Client: The target is a bacterial HD domain-containing protein, with this sequence: MNEKHAKLIAAMVRYDKGDAKRIQHFLKVHDLAATIGKLEKLNKDTQFILETAAIVHDIGIHVSEQKYGSSSGKYQEIEGPTEAQKLMEELGGYTEEQIGRVKYLIGHHHTYKNIEGMDYQILVEADFLVNIYEDEIKKDAVEHVKSNIFKTESGKQLLTDMYIEELF

The starting minibinder is: NDPDDAELSPEEKKQKKREWDAMILFFRAARDKRLKGRVQEELKILKPGSKKYKRYMRMLKNALAAEARHKARFAALAQ

Consultant: Every structure and outcome discussed here comes from computational prediction rather than measurement.

Client: The first step changes the binder's phenylalanine 27 to aspartate and arginine 38 to methionine. What happens?

Consultant: Both sit in binder helix 2, Phe27 against the target's Phe128 and Ile137, and Arg38 against its Lys21. Predicted binding is weaker than for the reference, meaning the best design so far, and the variant has no reliable placement. Putting a charge into a hydrophobic patch is a plausible cause, though the edits cannot be separated.

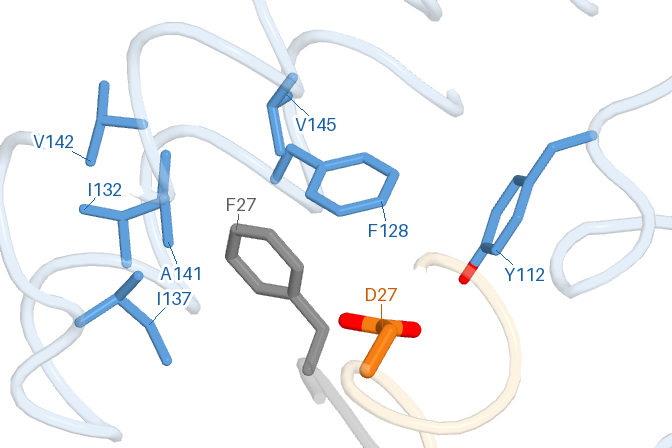
Phenylalanine 27 to aspartate, overlaid on the reference pose, with the old side chain gray, the new one orange and target residues, including Phe128 and Ile137, blue. The close-ups each come from a single predicted structure, whose polar contacts are dashed; a bond that most other predictions lack is treated as absent in the text.

Client: What about alanine 30 to leucine?

Consultant: Ala30, in helix 2, only grazes the target's Asp135 and Ile137. The modelled interface deteriorates, leaving the binder's position uncertain. There may be too little room here for leucine's branched side chain.

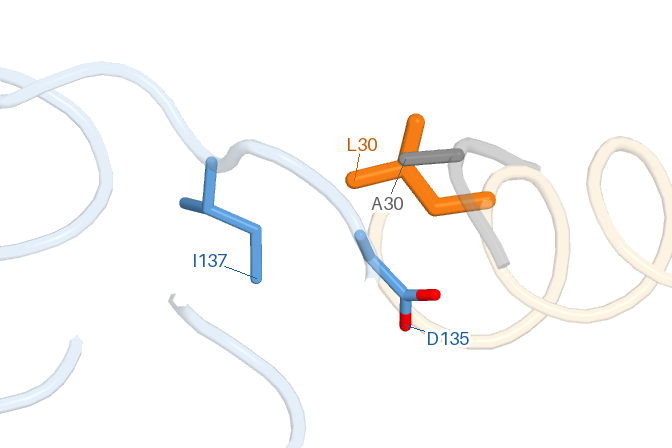
Alanine 30 to leucine, beside target Asp135 and Ile137.

Client: And methionine 23 to tyrosine, with methionine 59 to arginine?

Consultant: Met23, in helix 2, nestles among the target's His144, Val145, Asn148 and Ile149, while Met59, in helix 3, rests on its Glu65 and Gly69. The predicted effect is negative. No dependable pose emerges to show whether Arg59 reaches Glu65. A rigid ring may fit poorly where flexible Met23 lies, but either edit could be responsible.

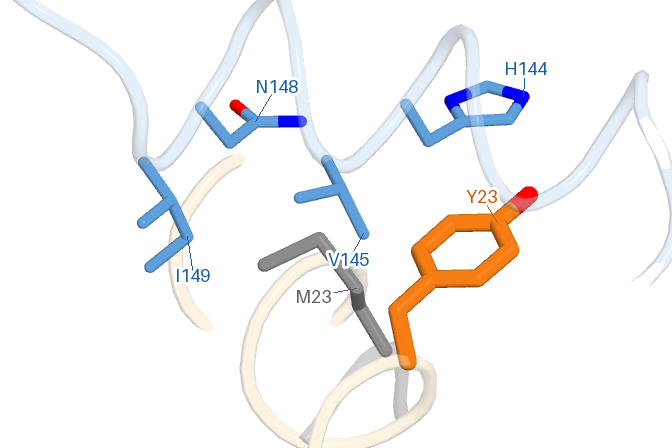
Methionine 23 to tyrosine, among target His144, Val145, Asn148 and Ile149.

Client: How does tryptophan 20 to alanine fare?

Consultant: From helix 2, Trp20 lies against the target's Tyr112, Lys113, Asn148 and Ile149. The edit is predicted to diminish binding, and the binder has no clear seat. A methyl group probably cannot replace the broad ring that spans a target loop and helix.

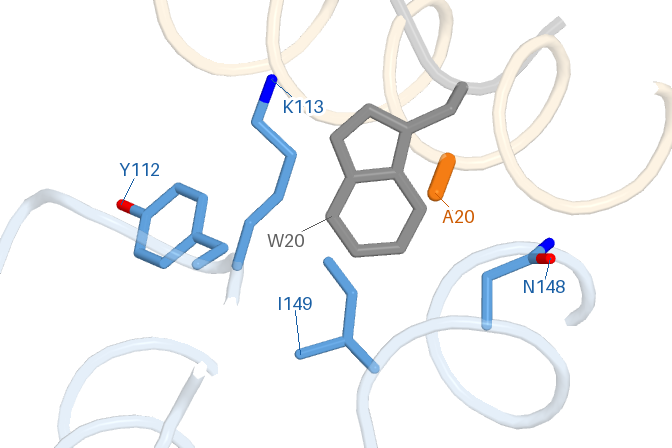
Tryptophan 20 to alanine, with target Tyr112, Lys113, Asn148 and Ile149.

Client: What does methionine 23 to histidine do?

Consultant: This replaces only the side chain lying among the target's His144, Val145, Asn148 and Ile149. Predicted binding is weaker, with no trustworthy arrangement of the chains. Histidine is more polar and less pliable than methionine, which suggests that this site prefers a flexible, nonpolar group.

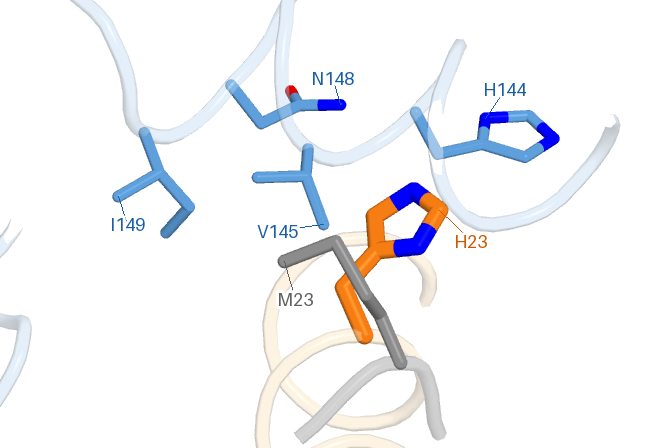
Methionine 23 to histidine, among target His144, Val145, Asn148 and Ile149.

Client: Suppose the edit is arginine 28 to glutamate?

Consultant: Arg28, in helix 2, forms a hydrogen bond to the backbone of the target's His110. The effect is predicted to be negative, and the docking is uncertain. Glutamate cannot ordinarily donate a hydrogen bond to a backbone carbonyl as arginine can, which may explain the loss.

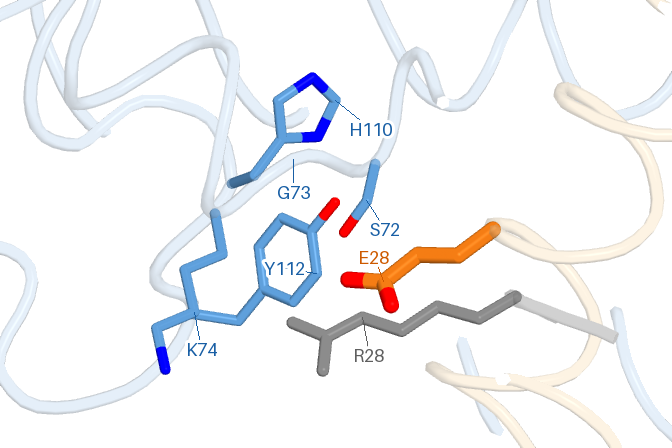
Arginine 28 to glutamate, near target Lys74, His110 and Tyr112.

Client: And phenylalanine 27 to tyrosine?

Consultant: This adds a hydroxyl to the ring touching the target's Phe128 and Ile137. The modelled interface deteriorates, and the new contacts cannot be read with confidence. The hydroxyl may crowd the patch or be costly to bury, and a dislike of polar groups would fit the aspartate variant too.

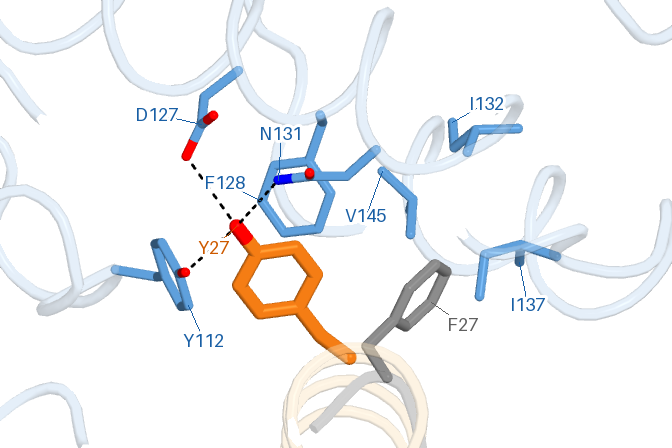
Phenylalanine 27 to tyrosine, near target Phe128, Ile132, Ile137 and Val145.

Client: What comes of arginine 31 to leucine plus arginine 38 to lysine?

Consultant: Arg31, in helix 2, leans on the target's Asp135, and Arg38 sits by its positively charged Lys21. Together the edits are predicted to diminish binding, and no convincing pose results. Leucine offers Asp135 no polar partner, and lysine keeps a positive charge at position 38, but their separate effects are unknown.

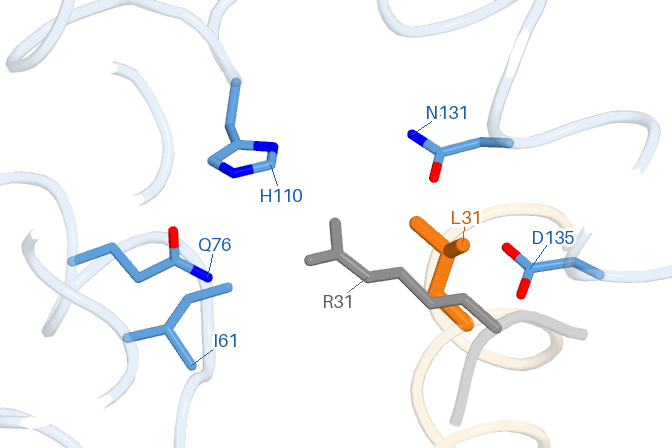
Arginine 31 to leucine, overlaid on the reference pose near target Asn131 and Asp135.

Client: How about arginine 38 to glutamate?

Consultant: The reference is still the starting design, where Arg38 presses against the like-charged Lys21 of the target. Predicted binding is far stronger. Glu38 forms a salt bridge with Lys21, so the gain probably comes from turning repulsion into attraction. This variant becomes the reference.

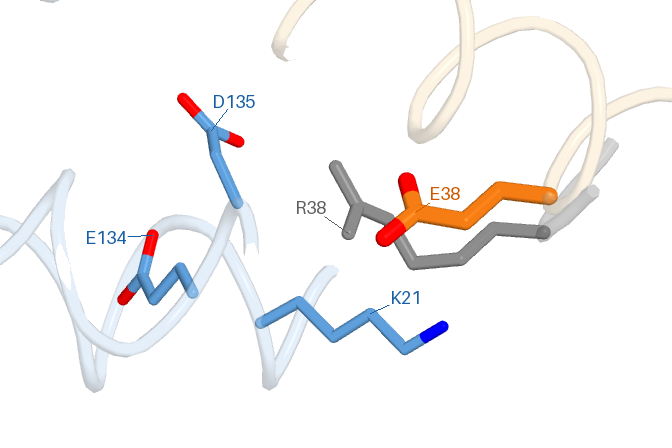
Arginine 38 to glutamate, with target Lys21, Glu134 and Asp135.

Client: What follows from glutamate 38 to tyrosine?

Consultant: Glu38 pairs with the target's Lys21, and replacing it has a negative predicted effect. Tyr38 still lies against that lysine, but a neutral ring apparently cannot make up for the salt bridge. Glu38 stays.

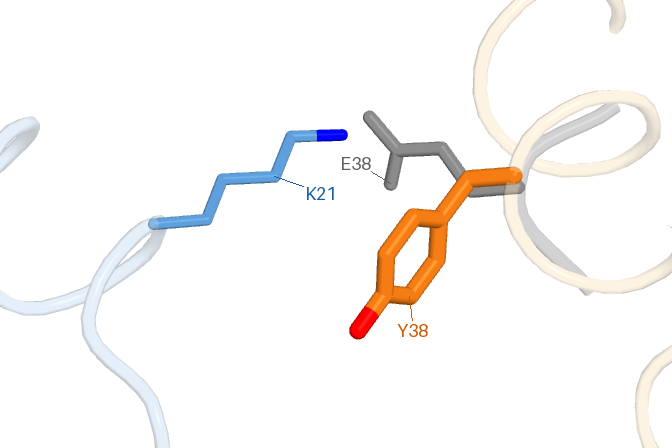
Glutamate 38 to tyrosine, beside target Lys21.

Client: And isoleucine 24 to arginine, with arginine 55 to tyrosine?

Consultant: Ile24, in helix 2, touches the target's Tyr112, and Arg55, in helix 3, touches its Gln66. The modelled interface deteriorates sharply, and the binder can no longer be placed reliably. A long, charged side chain may disrupt the nonpolar face between the binder's Trp20 and Phe27, although this step isolates neither edit.

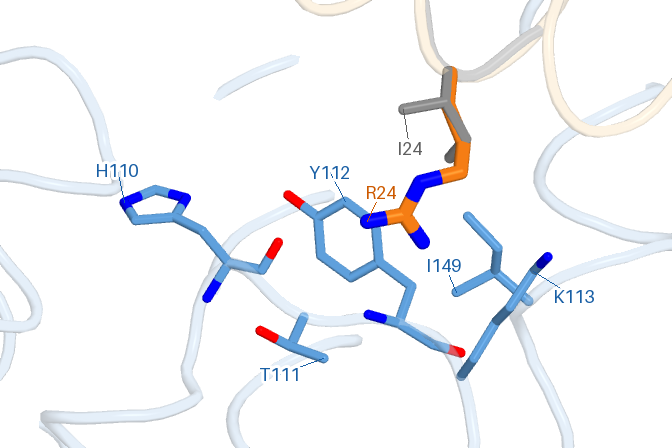
Isoleucine 24 to arginine, overlaid on the reference pose near target His110, Tyr112 and Lys113.

Client: What about arginine 31 to histidine and arginine 55 to leucine?

Consultant: These arginines rest on the target's Asp135 and Gln66, respectively. The pair of edits is predicted to boost binding. His31 keeps the contact with Asp135 and adds a hydrogen bond to it, and Leu55 still meets Gln66, while the binder's Arg34 stops packing against Asp135. The hydrogen bond may help, but neither edit can take the credit alone. Both join Glu38 in the reference.

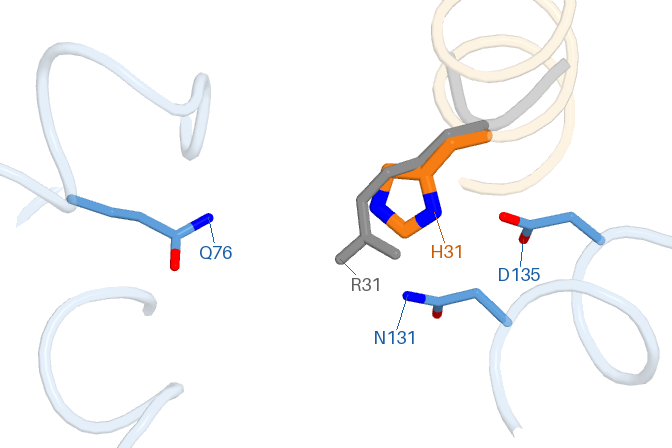
Arginine 31 to histidine, with target Gln76, Asn131 and Asp135.

Client: What is the effect of alanine 22 to histidine?

Consultant: Ala22, in helix 2, has no consistent contact with the target. Predicted binding is essentially unchanged. His22 finds no lasting partner either, presumably because the position lies outside the interface. The reference keeps alanine.

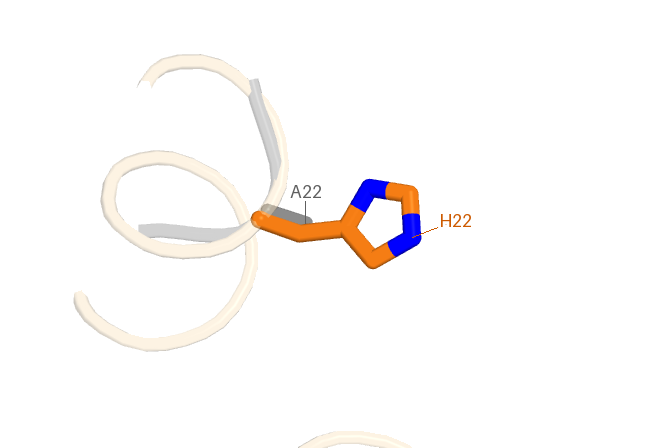
Alanine 22 to histidine, with no target residue close enough to draw.

Client: And glutamate 38 to lysine, together with arginine 58 to threonine?

Consultant: Glu38 holds the salt bridge to the target's Lys21, while Arg58, in helix 3, only skims its Gln66 through Gly69 in this reference. Predicted binding is weaker. Lys38 pairs with the target's Asp19 but also comes near its positive Arg22. Thr58 just brushes Gly69, and the binder's Arg34 regains its packing against target Asp135. Losing the Lys21 bridge is the likely cost, as with tyrosine, though Thr58 may contribute. Neither edit is kept.

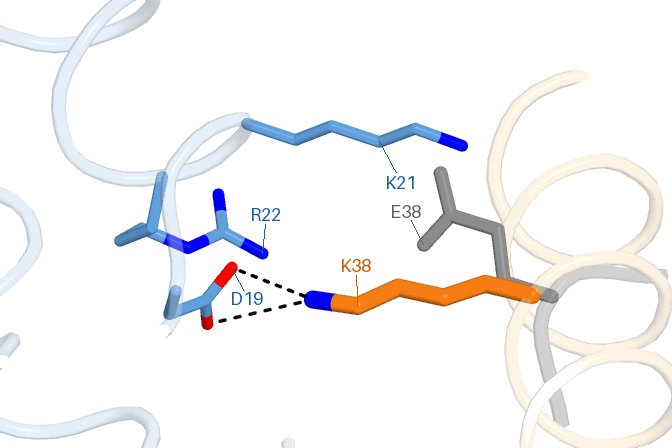
Glutamate 38 to lysine, near target Asp19, Lys21 and Arg22.

Client: How does asparagine 1 to glutamate turn out?

Consultant: Asn1, in the loop that begins the binder, makes glancing contact with the target's Asn114. The predicted effect is neutral. Glu1 has no steady partner, suggesting that this end of the chain contributes little, and the reference stands.

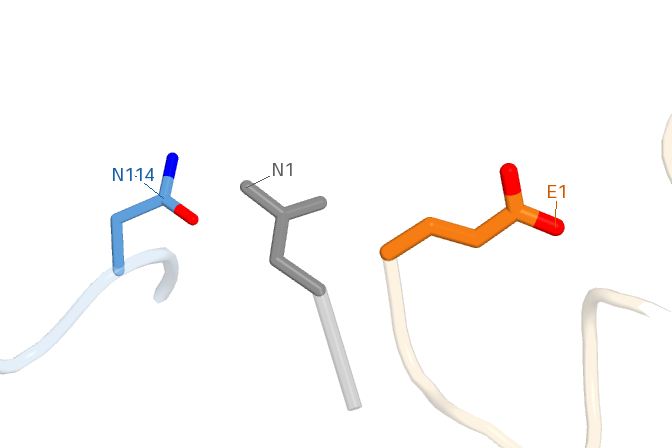
Asparagine 1 to glutamate, near target Asn114.

Client: What about alanine 22 to histidine combined with phenylalanine 26 to valine?

Consultant: Ala22 has no regular target partner, whereas Phe26, also in helix 2, lies against the target's Ile137 and Ala141. The modelled interface improves. His22 remains unengaged, and Val26 touches those target residues only lightly. Since His22 alone makes no real difference, valine probably drives the gain. The contacts do not explain why, though a smaller side chain might let neighboring Phe27 settle better. Both edits are carried forward.

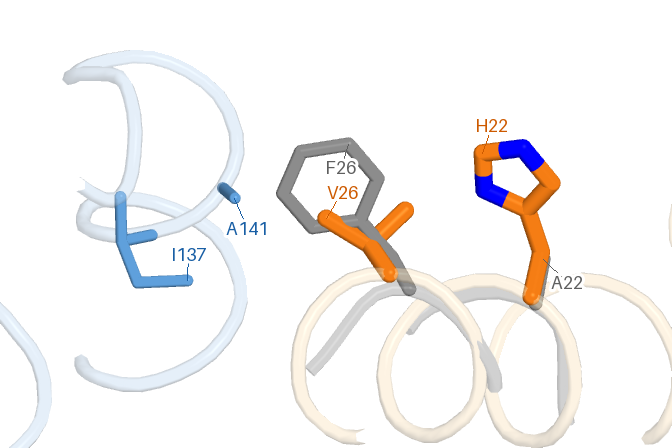
Phenylalanine 26 to valine and alanine 22 to histidine, with target Ile137 and Ala141.

Client: Which design is best overall?

Consultant: The one carrying His22, Val26, His31, Glu38 and Leu55. Its interface is modelled with confidence, and its predicted binding is far stronger than the starting design's. Its sequence is: NDPDDAELSPEEKKQKKREWDHMILVFRAAHDKRLKGEVQEELKILKPGSKKYKLYMRMLKNALAAEARHKARFAALAQ

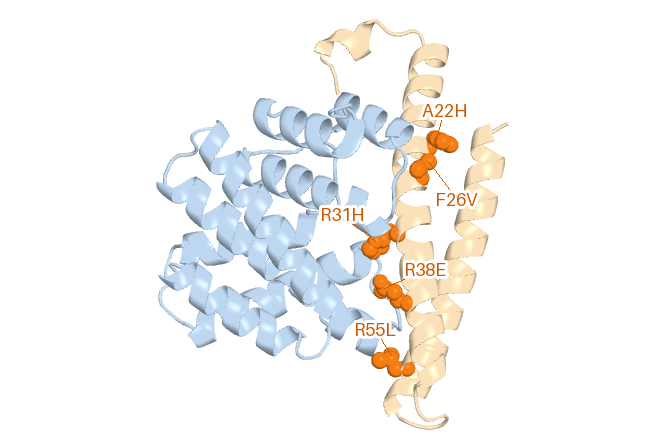
The whole final complex, with the target pale blue, the binder pale orange and side chains that differ from the start as orange spheres.

Client: So what does this target want from a binder?

Consultant: The predictions favor a nonpolar face on binder helix 2. It has a broad ring, Trp20, against the target's Tyr112, Lys113, Asn148 and Ile149; a flexible chain, Met23, against His144, Val145, Asn148 and Ile149; and a branched one, Ile24, against Tyr112. The plain ring of Phe27 completes it, sitting in the final design among the target's Phe128, Ile132, Ile137, Ala141 and Val145.

Farther along that helix, they favor matched polar groups, most clearly a negative charge at position 38 facing the target's Lys21. His31 hydrogen-bonds to target Asp135, and Arg34 forms salt bridges with target Glu134 and Asp135. From helix 3, Met59 rests on the target's Glu65 and Gly69, and Asn62 hydrogen-bonds to the backbone of its Tyr68 and Gly69. Support for binder positions 24, 31 and 59 comes from contacts and paired edits, and for 34 and 62 from contacts alone.

The predictions also lean toward modest side chains at binder positions 26 and 30. They argue against shrinking Trp20 to alanine, placing polar rings at 23 or polar groups at 27, reversing the charge of Arg28, and setting a positive charge opposite the target's Lys21.